A helical minibinder against FlgN

The target is the flagellar biosynthesis protein FlgN from Clostridiaceae.

Target sequence: MSKSVEQLITVLKREYDIYRDYIDLAKKKKEIIIKGNIKELDHITGLEQDMILNMGKVDKIRVAIVGNLLNELKVKEVGSIGELVPYLEEQDRSKLIGLKDKLDKVLQEIQELNELNGKLIQQSLEYIDFNINLATSANTQGSTYGNRADEKNVKNKPNVFDVKI

Starting binder: MSAEEFARRVRGFRRRFNKANDGNFLNELLFNYHVILAAAAFEAGDDELVRRVLKKLEEIVEEVEEEDRRRRQ

Modelled complex:
């Protein structure tokens, strides 16, 4: 068992813990958004930013450790932990597979949260655009509607846009 | 700031972000959360927070654009 494999196991455990903590914070943010407490929202967004930046730093460390391990194994490149596993000793394989499974689940949960946040952002921007168009009494589309009409948004939400105009 | 100026700036940042970000989900999380904060601050009438968060959004977009330039080299 090489020192690089031990380092990889350690950094993967660290990544998992950070991702779990992030998910917990993201769930609290949803409650703060619902309650409308802007000062709490500002604070928790700062904490999220710090966690996201930390995720990025640990990710770079993991990439470096994998690079070292691939050099030790004389392997050119792998795209996943699953592709790395066959090059390792049996005792290391089962531990890494277990970590990979845990990481895959938590990353899927983060992706689902990101997709939900993206939808909430789109809805919020559309609401703001609706109020802009009413307040300005614009005789033409605002720049936002024109841009979305040229993009694919028109295909997906025709009734909403018709009402807002 | 006016609602029209706010919407224009946020959409401008979104366009620049989408063009430069190569599917990096961490950058997506960072950008999306600051847009949510900016929108909430605007609806609450907190002009100072709006200005601060829009500045942060610009910084995020500039960093993503720098990453894009490095990737293209």
């Amino acid at each position: 068992m090489s020192k690089s494999v031990e380092q990889l196991i350690t950094v993967l455990k660290r990544e998992y813990d950070i991702y779990r903590d992030y998910i917990d914070l993201a769930k609290k943010k949803k409650e703060i958004i619902i309650k409308g407490n802007i000062k709490e929202l500002d604070h928790i967004t700062g904490l999220e930013q710090d966690m996201i930046l930390n995720m990025g730093k640990v990710d770079k460390i993991r990439v470096a450790i994998v690079g070292n391990l691939l050099n030790e194994l004389k392997v050119k490149e792998v795209g996943s932990i699953g592709e790395l596993v066959p090059y390792l000793e049996e005792q290391d394989r089962s531990k890494l597979i277990g970590l990979k499974d845990k990481l895959d689940k938590v990353l899927q949960e983060i992706q689902e949260l990101n997709e939900l946040n993206g939808k909430l952002i789109q809805q919020s921007l559309e609401y703001i655009d609706f109020n802009i168009n009413l307040a300005t009494s614009a005789n033409t589309q605002g720049s936002t509607y024109g841009n979305r009409a040229d993009e694919k948004n028109v295909k997906n939400k025709p009734n909403v846009f018709d009402v807002k105009i | 700031m006016s609602a029209e100026e706010f919407a224009r700036r946020v959409r401008g940042f979104r366009r620049r972000f989408n063009k430069a970000n190569d599917g990096n989900f961490l950058n997506e999380l960072l950008f999306n959360y600051h847009v949510i904060l900016a929108a909430a601050a605007f609806e609450a009438g907190d002009d100072e927070l709006v200005r601060r968060v829009l500045k942060k959004l610009e910084e995020i977009v500039e960093e993503v654009e720098e990453e894009d330039r490095r990737r293209r080299q």

All structures and binding outcomes here are computed predictions, and none has been tested by experiment.

The first design puts L26Y into the starting binder, our initial baseline. L26, on the binder's second helix, rests against the target's M55. Predicted binding stays level, so we keep leucine. The tyrosine spreads over target residues I52, M55, G56 and D59 and hydrogen-bonds to Y19, but this wider footprint brings no clear benefit.

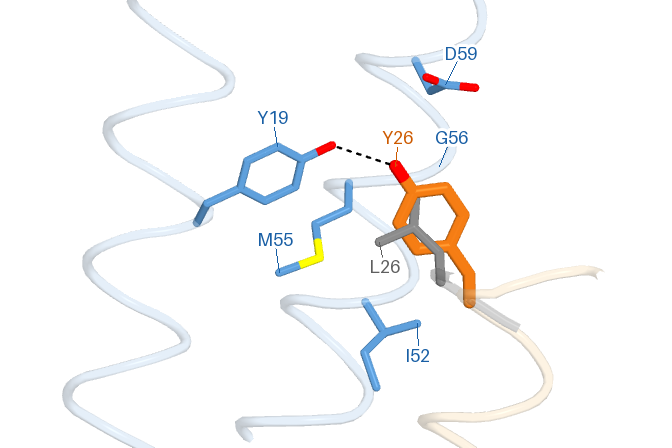
L26Y is shown with the old side chain in gray, the new one in orange, and target residues Y19, I52, M55, G56 and D59 in blue. These views use one predicted model apiece and draw its polar contacts as dashes; only those that persist from model to model count as bonds in the text.

Further along the second helix, A39I replaces an alanine that has no consistent contact with FlgN. The model suggests much higher affinity, and A39I joins the baseline. The isoleucine reaches the target's I121 and S124, probably filling space that a methyl group leaves empty. The binder's first helix also engages more, with R11 meeting target L125 and R14 meeting target I121 and Q122, although binder Y33 loses its hydrogen bond to target Y22.

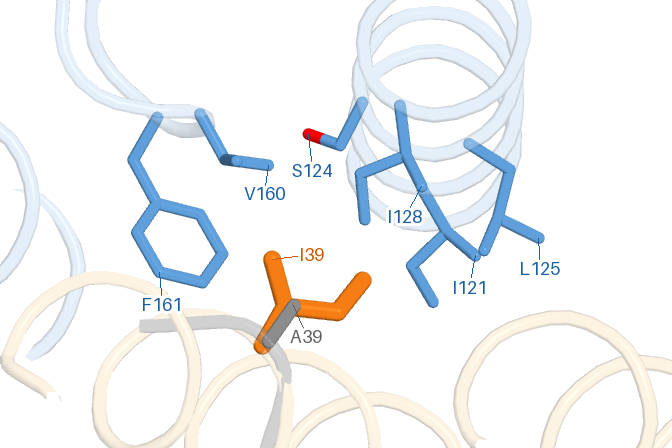
A39I is shown with target residues I121, S124, L125, I128, V160 and F161.

N32W changes a second-helix asparagine that lies against the target's N117 and I121. It shifts predicted binding very unfavorably, and asparagine stays. The tryptophan holds only I121, while binder F25 and E28 lose interactions with target N114. The indole is likely too bulky for a spot where a small polar residue lets the helices sit close.

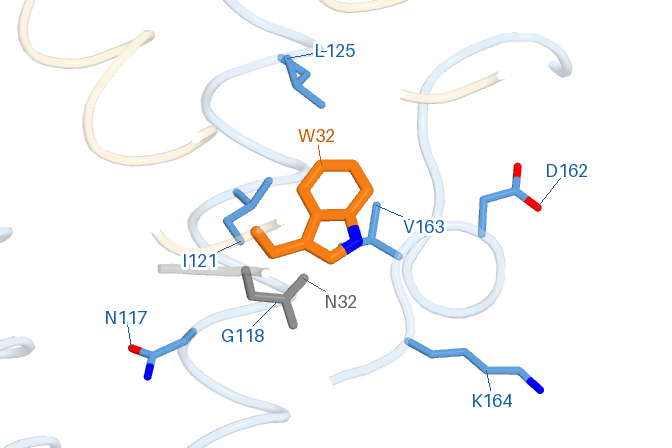
N32W is shown with target residues including N117, G118, I121 and L125.

One turn along, I36F alters an isoleucine nestled among the target's I33, N117, L120 and I121. In the calculation it hurts binding, so it is dropped. Phenylalanine retains only I121, and binder Y33 loses both its packing and its hydrogen bond with target N117. A rigid, flat ring seems to fit here less well than a branched aliphatic chain.

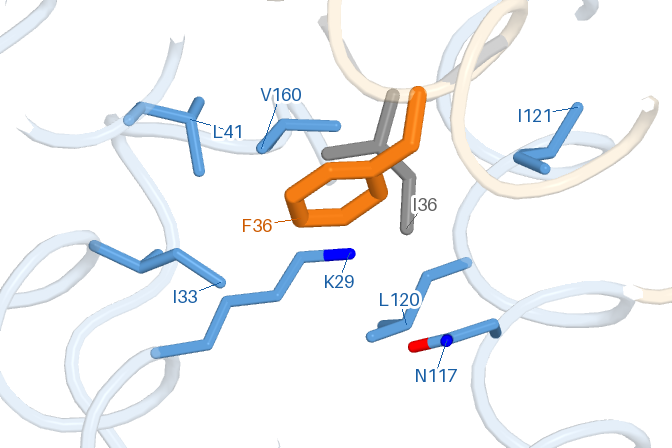
I36F is shown with target residues including I33, N117, L120 and I121.

On the first helix, R14W replaces an arginine that lies along the target's I121 and L125 and hydrogen-bonds to Q122. We'd expect this design to bind more weakly than the baseline, and we keep arginine. Tryptophan touches the same residues without that hydrogen bond, and binder I36 loses target L120. Arginine may suit the site because it offers both a nonpolar stem and a polar tip.

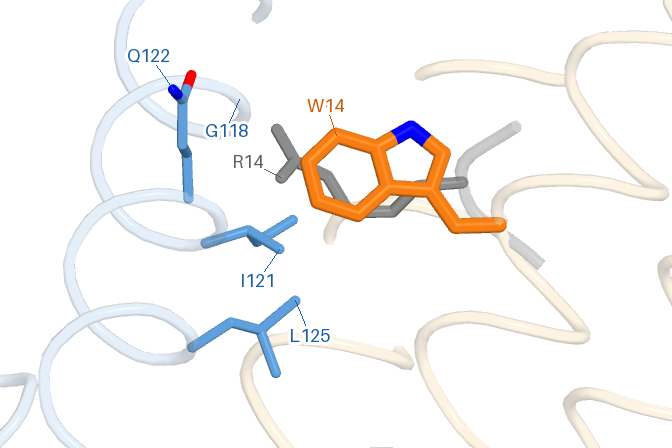
R14W is shown with target residues G118, I121, Q122 and L125.

F25L sits early in the second helix, where the phenylalanine contacts the target's L107, I110 and Q111 and makes a backbone hydrogen bond to N114. Predicted binding rises, and F25L is carried forward with A39I. Leucine settles against target Q111 and N114. Some nearby contacts go, but binder E28 now hydrogen-bonds to target N114, and binder Y33 recovers its bond to target Y22. Perhaps the smaller side chain lets the helix seat better.

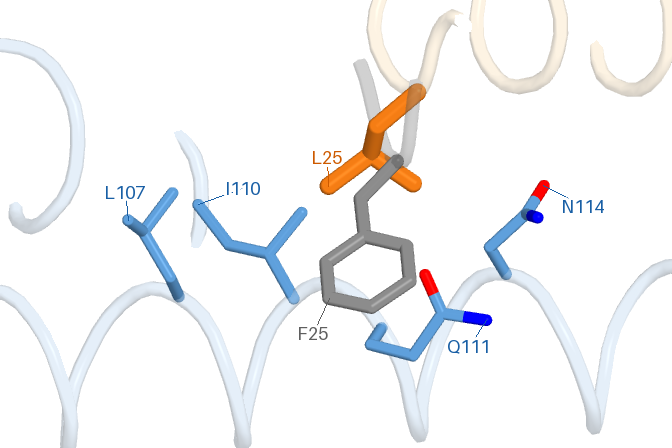
F25L is shown with target residues L107, I110, Q111 and N114.

Y33H changes that same binder tyrosine, which contacts the target's Y22, K29, E48 and N117 and hydrogen-bonds to Y22 and N117. The model puts affinity higher than before, making A39I/F25L/Y33H the baseline. Histidine gives up N117 but hydrogen-bonds to target Y22, K29 and E48, while binder L29 picks up target I52. The compact imidazole, able to donate and accept hydrogen bonds, plausibly matches this polar cluster better.

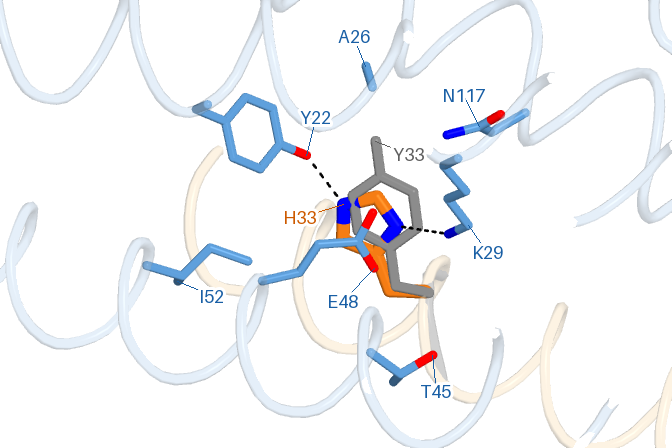
Y33H is shown with target residues including Y22, K29, E48 and N117.

Late in the second helix, F42Y adds a hydroxyl to a ring that only grazes the target's I128. It leaves computed binding about where it was and is not kept. Tyrosine rests more fully on I128, apparently too small a change to matter.

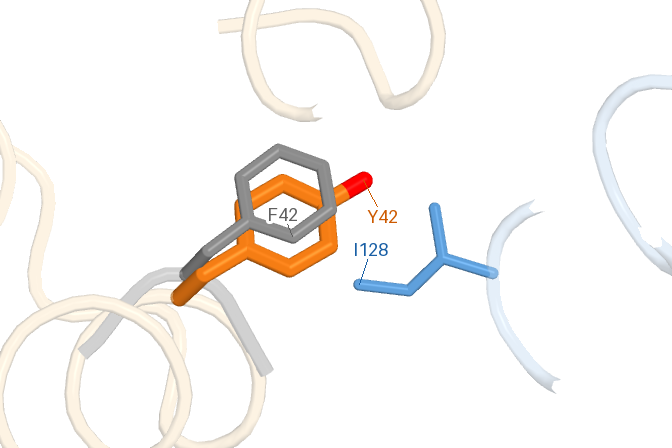
F42Y is shown with target residue I128.

Next door, E43A trims a glutamate with no lasting partner on the target. It neither helps nor hurts predicted binding, and the baseline stands. Alanine finds no partner either, as fits a position outside the working interface.

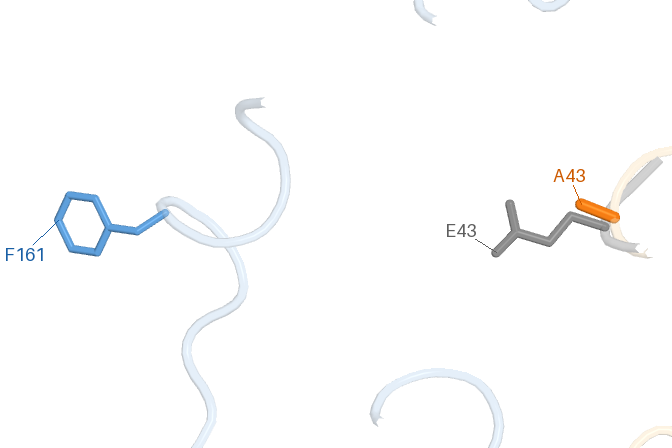
E43A is shown with target residue F161.

A40W enlarges a second-helix alanine that just brushes the target's I38 and L41. We'd expect binding on par with the baseline, so alanine stays. Tryptophan reaches target I33, G36, I38, L41 and V160, and binder I36 gains target L120. There is evidently room for the ring, but the contacts don't explain why so much added packing earns nothing.

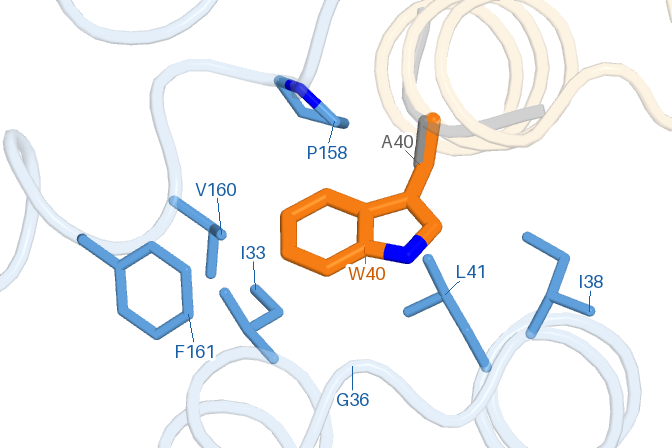
A40W is shown with target residues including I33, G36, I38, L41 and V160.

L37Y replaces a second-helix leucine seated against the target's L41, D42 and T45. Predicted binding drops sharply, and the mutation is discarded. Tyrosine contacts target I33 and L41, and the whole binder shifts, rearranging the contacts of its L25 and taking its L29 off target I52. The likely cause is a ring too large for the leucine's seat.

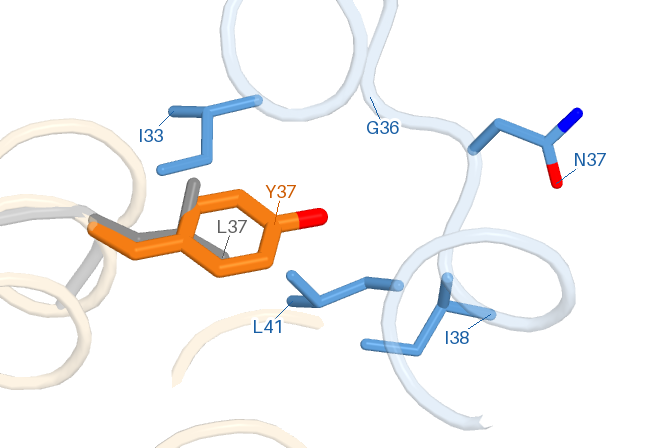
L37Y is shown with target residues I33, G36, N37, I38 and L41, with the old binder superposed on the new pose.

A turn further on, A41F changes an alanine in glancing contact with the target's I38. The model suggests lower affinity, so we keep alanine. Phenylalanine reaches target L41, but binder H33 loses target Y22 and binder L37 loses target D42. Bulk here may lever the helix away from more valuable interactions.

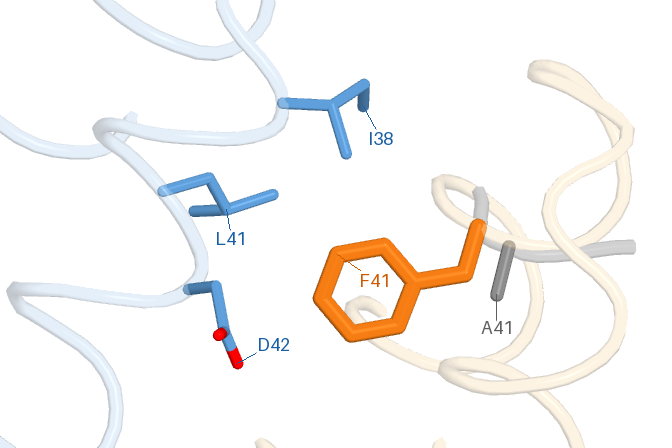
A41F is shown with target residues I38, L41 and D42.

On the third helix, K56S shortens a lysine that hydrogen-bonds to the target's Q49. Placed in the baseline, it leaves predicted binding essentially unchanged and is not adopted. Serine makes no stable contact, so the lysine's bond is probably worth little, as is common where water competes.

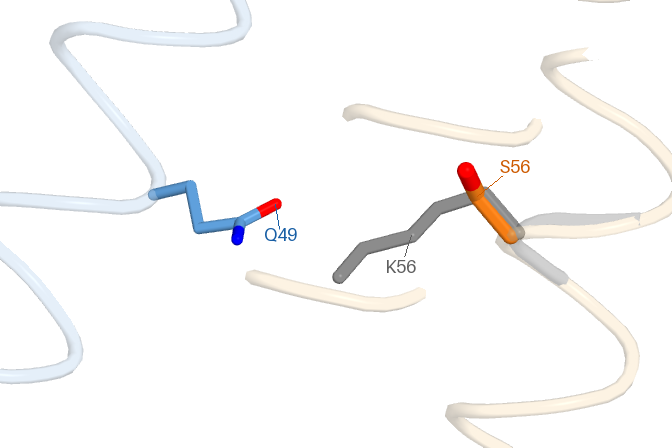
K56S is shown with target residue Q49.

L37K returns to the binder leucine that sits on the target's L41, D42 and T45. It hurts computed binding, and leucine again stays. Lysine only skims target T45 and Q49. Although new contacts appear earlier in the helix, binder H33 loses target Y22. Taken with L37Y, this suggests the site prefers a compact nonpolar side chain to either a charged chain or a large ring.

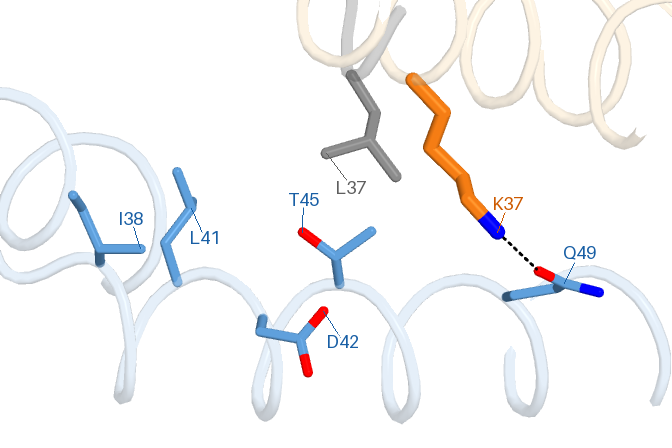
L37K is shown with target residues I38, L41, D42, T45 and Q49.

N18F replaces a first-helix asparagine that makes no persistent contact with FlgN. We'd expect binding much like that of the baseline, which is retained. Phenylalanine doesn't engage the target either, presumably because it is too far away, though binder E28 gains some packing against target N114.

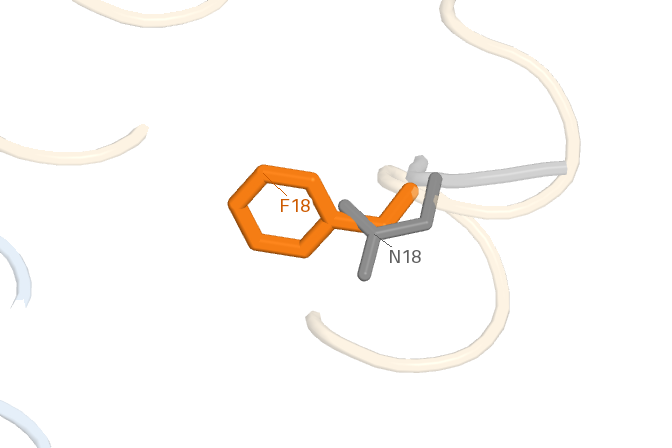
N18F is shown with no target residue near enough to draw.

Near the binder's N terminus, E4I changes a glutamate that lightly meets the target's I132. Predicted binding holds level, and glutamate stays. Isoleucine makes firmer contact with I132, but this edge of the interface seems to offer little to gain.

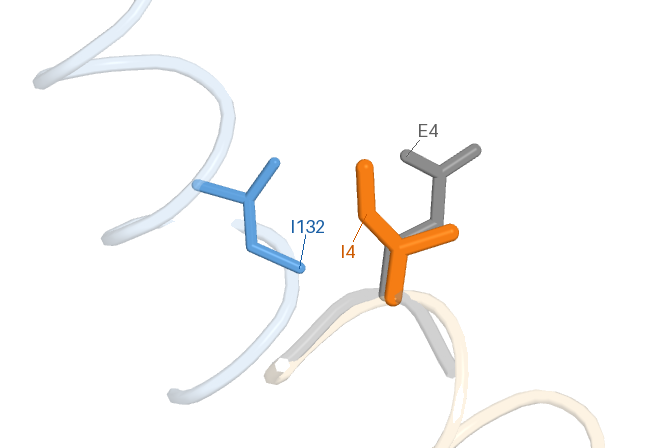
E4I is shown with target residue I132.

Also on the first helix, F6W enlarges a ring that leans on the target's I128. The model leaves affinity about where it was, so the mutation is not kept. Tryptophan spans target L125 and I128, and binder I36 gains target F161, but binder R11 loses L125. These changes may simply offset one another.

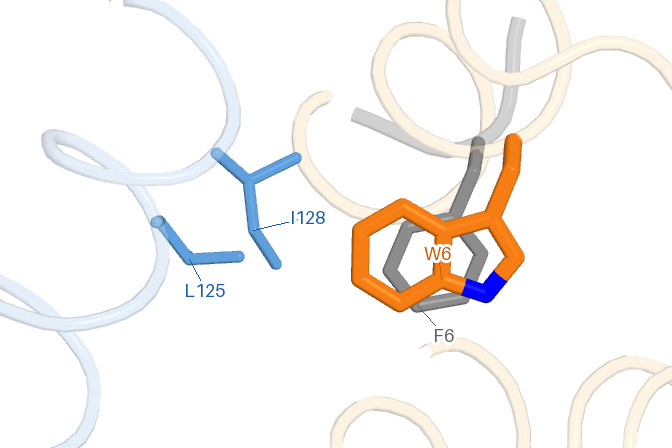
F6W is shown with target residues L125 and I128.

The best design overall is A39I/F25L/Y33H, with a confidently modelled interface and far better predicted binding than the start.

Final binder: MSAEEFARRVRGFRRRFNKANDGNLLNELLFNHHVILAIAAFEAGDDELVRRVLKKLEEIVEEVEEEDRRRRQ

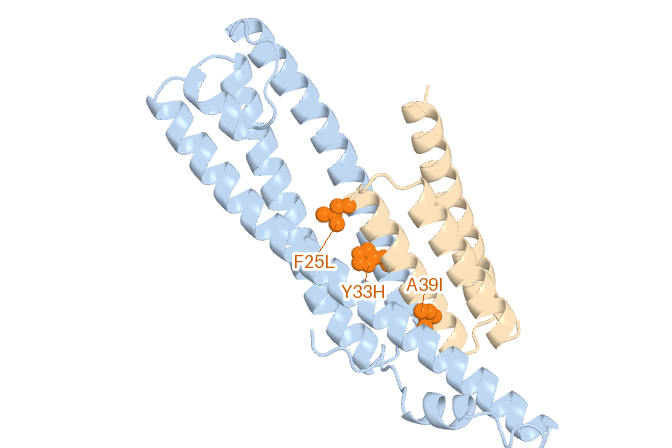
The final complex is shown with FlgN in pale blue, the binder in pale orange, and the A39I/F25L/Y33H side chains as orange spheres.

The predictions favor a binder whose second helix lies closely against FlgN, using mostly medium-sized side chains. Isoleucine at binder position 39, against target I121, S124 and L125, gives the largest gain. Leucine is preferred to phenylalanine at 25, and histidine to tyrosine at 33, where it hydrogen-bonds to the target's Y22, K29 and E48. Among the residues tried, the binder does best with a small polar asparagine at 32, a branched isoleucine at 36, leucine at 37 and alanine at 41, along with arginine at 14 on the first helix. Salt bridges from binder R11 to target D129 and from binder R52 to target D42 flank this core, though no mutation tests them.

The predictions disfavor large aromatics at binder positions 14, 36 and 41, and above all at 32 and 37, as well as lysine at 37. Extra packing at 4, 6, 26, 40 or 42 makes little difference, as do the changes tried at 18, 43 and 56. Against this target, modelled binding seems to depend more on preserving the fit of the central helix than on covering more surface.